The target is the glycine cleavage system H protein from Pseudomonadota. The site covered by the binder spans strands, loops and helical turns, where a hydrophobic patch lies among many acidic side chains.

Target sequence: MNAIENNYKFATTHEWVKDNGDGTVLVGISQRAQELLGDVVFVELPEEGDITTAGENFSLIESVKAASDVYAPVSGEVLAVNEALDDSPETVNESPFDEGWIAKIKLSDPADLDNLMSYERYLASLED

Starting 64-residue minibinder: SYDAALREYERRKGRKLTREEQKEFVREIIGHFTAEELLRIRRSIPGRPSYRDFLAALLRALRQ

Modelled complex:
Amino acid sequence: MNAIENNYKFATTHEWVKDNGDGTVLVGISQRAQELLGDVVFVELPEEGDITTAGENFSLIESVKAASDVYAPVSGEVLAVNEALDDSPETVNESPFDEGWIAKIKLSDPADLDNLMSYERYLASLED
Amino acid sequence: SYDAALREYERRKGRKLTREEQKEFVREIIGHFTAEELLRIRRSIPGRPSYRDFLAALLRALRQ
């Protein structure tokens, strides 16, 4: 999708970042990540006010097949979390790039986005 | 509680579990349920449970 390519960036650990253009971002996991996990049954959301550090875990996803730490792709402050995942964790499988977002983060350092991959580079990294 | 269940399992095994072995312990608990059952149990817990609260609820369900 063109929208994914334009304002999304990706970590090697399969998290995506959607740049909102106002110093905030949304964070979730990619289509590939949800495929590797299988049926998601629990998401441990961060709390509003939590401080994230790029590269450190800040959430956890449990599936019938595996558990996966979700690593913060950027440093900042959690402004909001996707509360729908409390009752409907399968949304991560059904709509990973849209409704399945995990957290909204206020960037402490906008340069963190420069450390992330474009969608094309991310997809190319999966082939190796 | 989850901690109590983990300690009992370690007692039967005769040693403490490594971090990787604790992940396998959690996999064993999860493996008693289908995806549908896991979602049903999650939804039965009011509010926003921690991961430990979720695991504790699974352990309670196994005792029934």

All structures and binding effects described here are computed predictions, not experimental measurements.

In the starting complex, binder L38 and L39 rest on target V41, while binder R42, Y51 and F54 gather around target F42. Binder R27, I30 and Y51 meet target E62, and binder R42, R43 and R48 face an acidic stretch running from target E83 to E90.

The first step combines R27Q and L38I, and the computed result is tighter binding. In binder helix 2, Q27 replaces the arginine's salt bridge to target E62 with a hydrogen bond, and bonds to the backbone of target S63 and A66 instead of S63 and K65. In helix 3, I38 lies against target V41 as the leucine did. Binder K23 and I30 gain packing on target A67 and V64, respectively, although binder R42 and Y51 lose some contacts. A closer fit of helix 2 may explain the gain, but neither mutation can be credited alone. Both carry forward in the new incumbent, the best design so far.

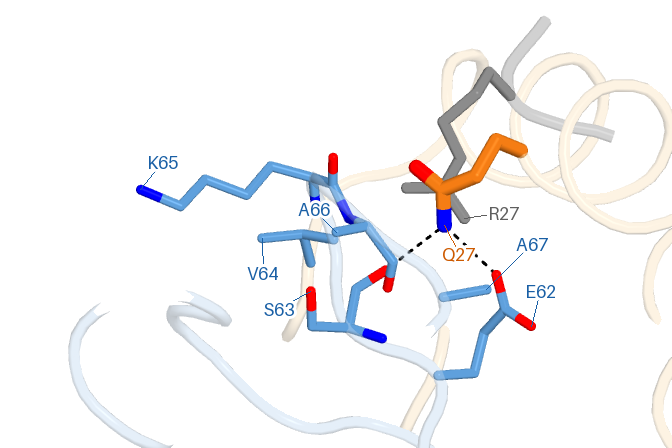
R27Q beside target E62 through A67, with the old side chain in gray, the new one in orange and target residues in blue. Here and below, any dashes link polar atoms that lie close in one sampled model; a bond that most other predictions lack is treated as absent in the text.

The predicted effect of R42Y with R48F on binding is strongly negative. In the incumbent, R42 in helix 3 touches target F42 and pairs with D87, while the loop residue R48 pairs with target D86. With aromatic rings at both positions, the binder cannot be placed reliably on the target. Bulky, uncharged rings may suit this acidic surface poorly, but their separate effects are unknown.

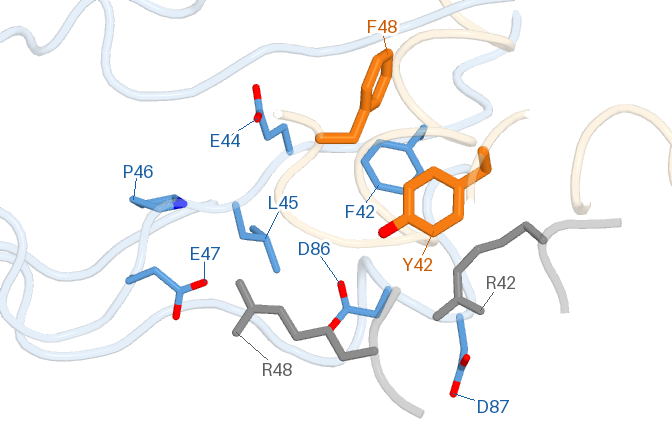
R42Y and R48F laid onto the incumbent's pose, near target F42, L45, P46, D86 and D87.

Next to the incumbent, the V26Y variant is predicted to bind far worse. The valine, in helix 2, only grazes target E62, yet tyrosine here leaves no dependable bound arrangement. A plausible inference is that the ring needs more room than this position offers.

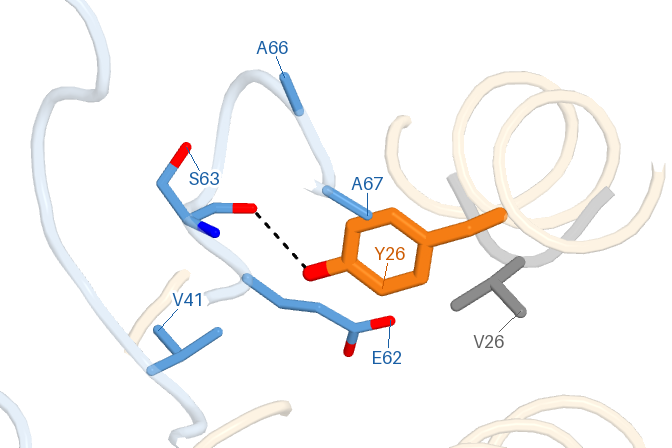
V26Y with target V41, E62, S63, A66 and A67.

For A35K with R60Q, computed binding is essentially unaltered. A35 in helix 3 makes only glancing contact with target D39, V41 and V64, whereas lysine lies against V64 and forms a salt bridge with D39. Binder position 60, in helix 4, has no lasting target contact before or after. The new ion pair brings no evident benefit, perhaps because water competes for both charges, and neither mutation is kept.

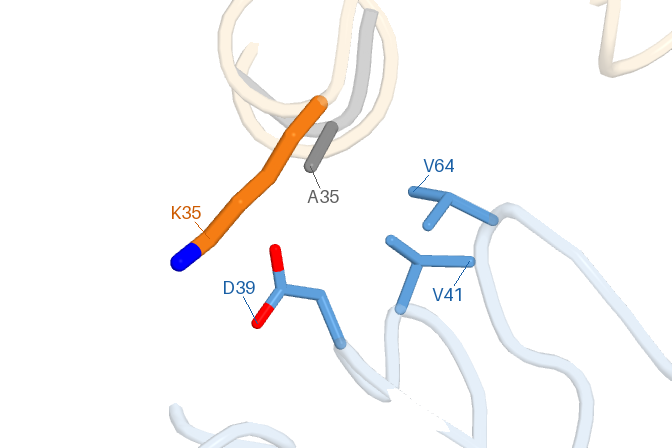
A35K beside target D39, V41 and V64.

The modelled effect of L39I with F54Q on binding is strongly negative. L39 in helix 3 nestles against target V41 and P89, but isoleucine leaves both and touches E90 instead. In helix 4, glutamine still meets target F42, though with a polar amide in place of a ring. Binder I30 shifts from target V64 toward V41 and F42, and binder R42 loses its packing on target F42. Disruption of the hydrophobic center is a likely cause, to which either mutation could contribute.

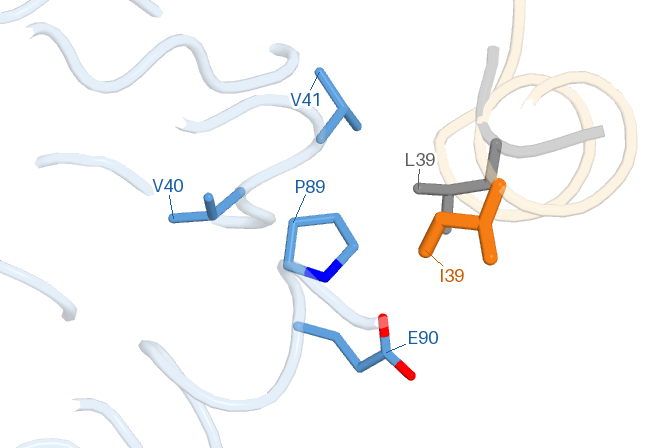
L39I with target V40, V41, P89 and E90.

Compared with the incumbent, the A35T variant is expected to bind about equally well. Threonine turns the alanine's faint contact with target D39 into packing and a hydrogen bond, and binder R48 gains a bond to the backbone of target L45. Again, an added polar contact at position 35 appears to offer little, and the incumbent stands.

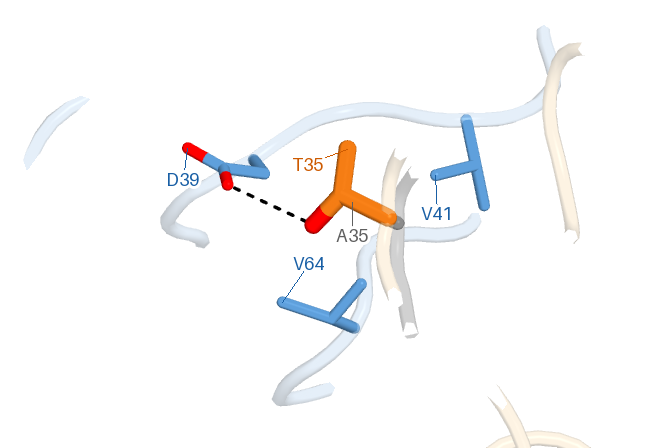
A35T beside target D39, V41 and V64.

For F54L, the computed result is weaker binding. Leucine still touches target F42, but binder I30 loses contact with target V64, and binder Y51 no longer rests against target E44. The smaller, nonaromatic side chain may fill the space less well and let neighboring contacts loosen.

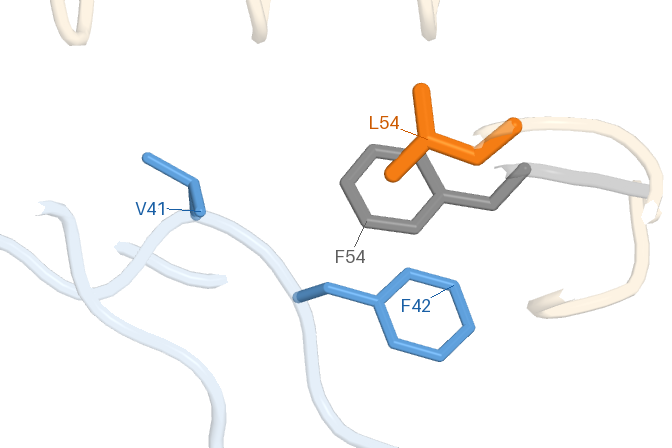
F54L with target V41 and F42.

The predicted effect of F54Y on binding is negative. Tyrosine preserves the ring and its contact with target F42, yet binder I30 again parts from target V64. Aromatic character alone therefore seems insufficient, and the added hydroxyl may be awkward to accommodate beside a hydrophobic surface. Phenylalanine stays.

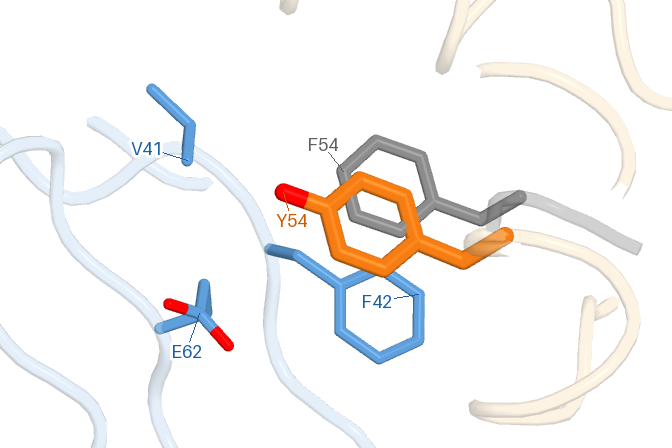
F54Y with target V41, F42 and E62.

Next to the incumbent, the variant carrying V26H and R42Y is predicted to bind far worse. It replaces the small side chain near target E62 and the arginine that meets target F42, D86 and D87, and no trustworthy complex emerges. This echoes the earlier steps that put rings at these positions. Crowding is plausible at either one, but the pair does not reveal which is responsible.

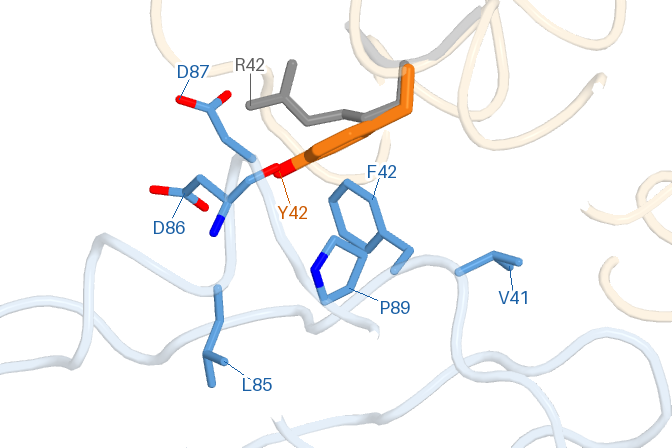
R42Y laid onto the incumbent's pose, near target V41, F42, D86, D87 and P89.

For F25L, computed binding is much tighter. Neither phenylalanine nor leucine at this helix 2 position makes sustained contact with the target, so the differences appear elsewhere. Binder R19 gains a salt bridge to target E44, binder V26 settles against target E62, and binder R42 recovers its salt bridge to target D86, while binder Y51 loses packing on E44. No direct contact explains the gain, though the smaller side chain may let the binder's helices sit in a more favorable arrangement. F25L joins R27Q and L38I in the new incumbent.

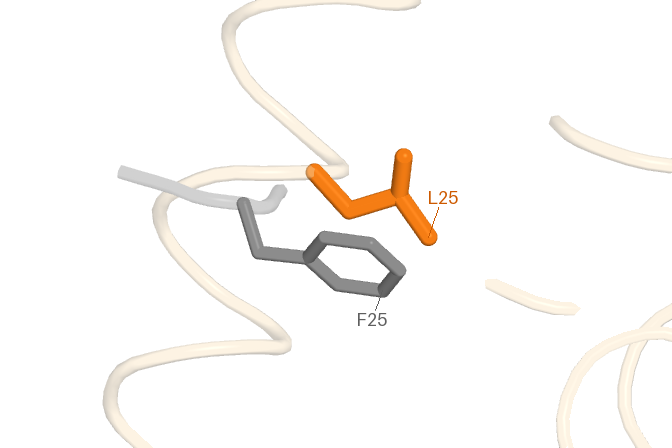
F25L, with no target residue close enough to be drawn.

On this new background, the modelled effect of F54L is negative. The phenylalanine now touches both target F42 and E62, whereas leucine reaches only F42, and binder R48 also loses its packing on target L45. The same outcome on two backgrounds suggests that the size and flat shape of phenylalanine fit this position particularly well.

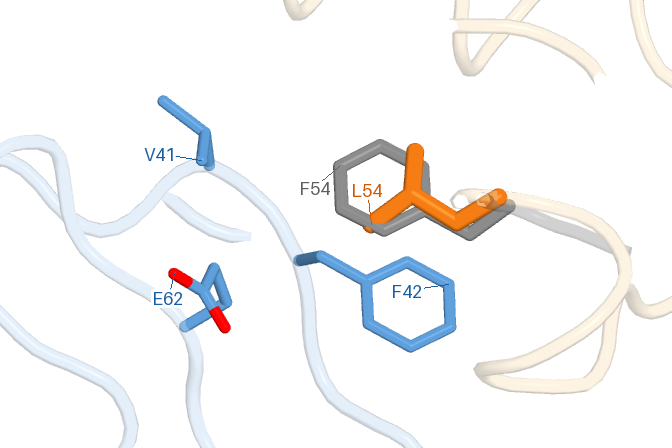
F54L with target V41, F42 and E62.

Compared with the incumbent, the R43K variant is predicted to bind about equally well. The arginine, in helix 3, bonds to the backbone of target D87 and forms a salt bridge with E90. Lysine simply leans against D87, while binder Y51 regains packing on target E44. The arginine's polar contacts appear to be either minor or offset by the new packing, and the mutation is not kept.

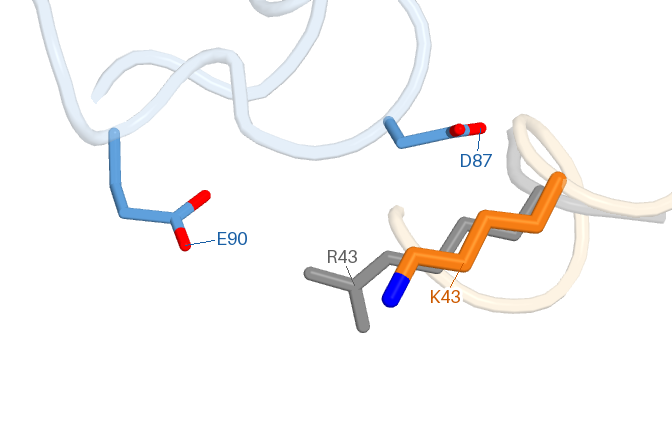
R43K beside target D87 and E90.

For R42E, computed binding is roughly unchanged. Glutamate gives up the salt bridge and backbone hydrogen bond to target D86, but it keeps contact with target F42 and adds P89, and binder R43 gains packing on target D87. Tolerance of a charge reversal suggests that a flexible, unbranched stem matters more here than a positive tip. It also makes lost charge at position 42 an unlikely explanation for the variants containing R42Y. The incumbent retains its arginine.

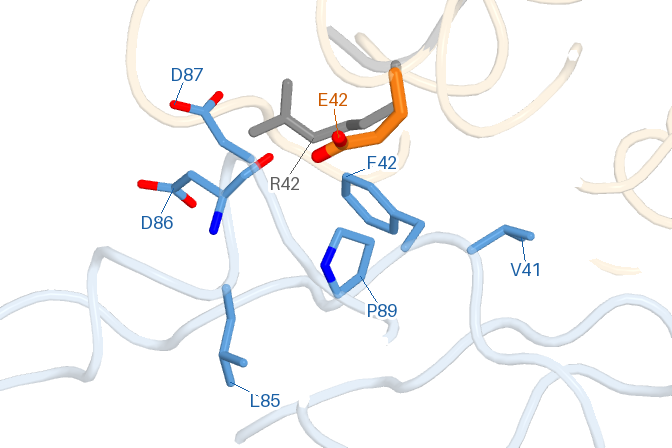
R42E with target V41, F42, D86, D87 and P89.

The predicted effect of K23Y with A35N on binding is strongly negative. K23 in helix 2 lies across target L60 and A67 and ends in a salt bridge to D69. Tyrosine keeps the packing but offers D69 only a hydrogen bond, while the asparagine bonds to target D39. Binder Q27 loses its bond to the backbone of target A66, and binder I30 loses contact with target E62. Because other mutations at position 35 are tolerated, K23Y is the likelier cause, but it is not tested alone.

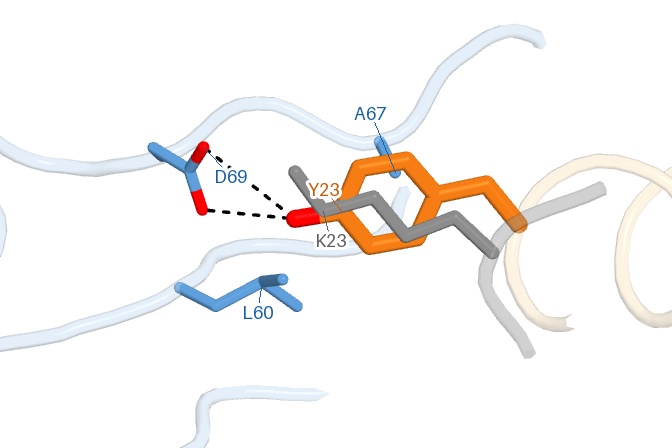
K23Y with target L60, A67 and D69.

Next to the incumbent, the L39F variant is expected to bind far worse. Phenylalanine remains on target V41 but no longer meets P89. Binder R42 also rearranges, giving up its packing and salt bridge with target D86 for contacts with P89 and the backbone of V41 and D87. Since the variant containing L39I also loses the contact between position 39 and P89, the shape of leucine seems especially suited to spanning V41 and P89.

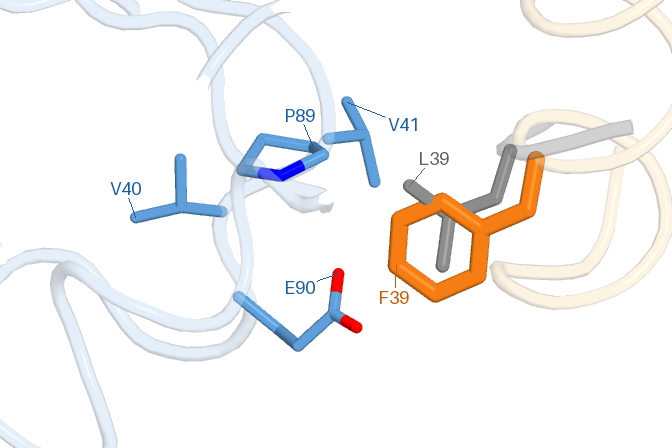
L39F with target V40, V41, P89 and E90.

For Y51F, the computed result is weaker binding. The ring, in helix 4, still rests on target F42, L60 and E62, and its backbone still bonds to target E44. Removing the hydroxyl eliminates a hydrogen bond to E62. Binder I30 also loses contact with E62, and binder R48 loses a salt bridge to target E47. The hydroxyl probably helps hold this part of the interface in register, and tyrosine stays.

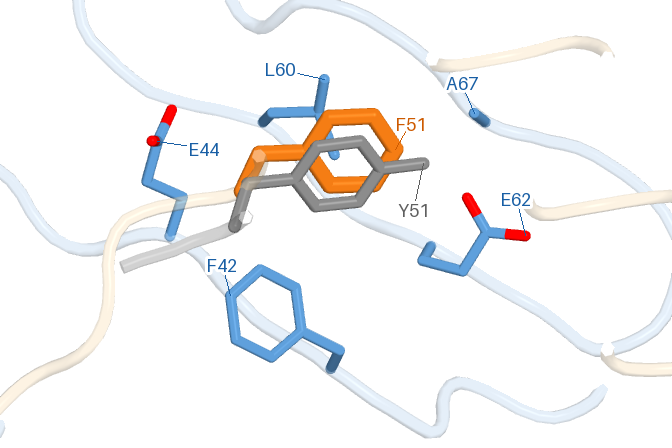
Y51F with target F42, E44, L60, E62 and A67.

The best design overall carries R27Q, L38I and F25L. It is predicted to bind far better than the starting minibinder, and its interface is modelled with confidence.

Final sequence: SYDAALREYERRKGRKLTREEQKELVQEIIGHFTAEEILRIRRSIPGRPSYRDFLAALLRALRQ

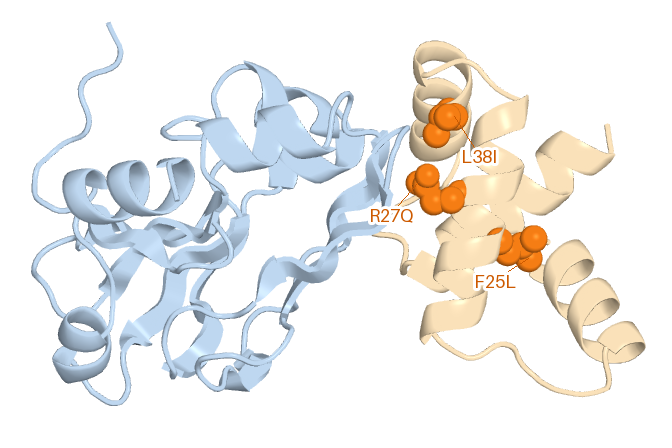
The final complex, with the target in pale blue, the binder in pale orange and the side chains that differ from the start as orange spheres.

Against this target, the predictions favor a closely fitted hydrophobic center. Leucine at binder position 39 spans target V41 and P89, isoleucines at 30 and 38 cover target V64 and V41, and phenylalanine at 54 meets target F42. Tyrosine at 51 supplies both a ring for target F42 and L60 and a hydroxyl for E62. Glutamine at 27 bonds to target E62 and the adjacent backbone, although its benefit is seen only together with L38I. Away from the contact surface, leucine is strongly preferred to phenylalanine at 25.

Around this center, the favored design sets binder R19, K23 and R48 against acidic target residues. Positive charge appears dispensable at 42, lysine serves about as well as arginine at 43, and added polar contacts at 35 bring no clear gain. The predictions argue against reshaping L39 or F54, removing the hydroxyl of Y51, or putting a bulky ring in place of V26. Rings at binder positions 23, 42 and 48 also look risky, though that evidence comes only from paired mutations.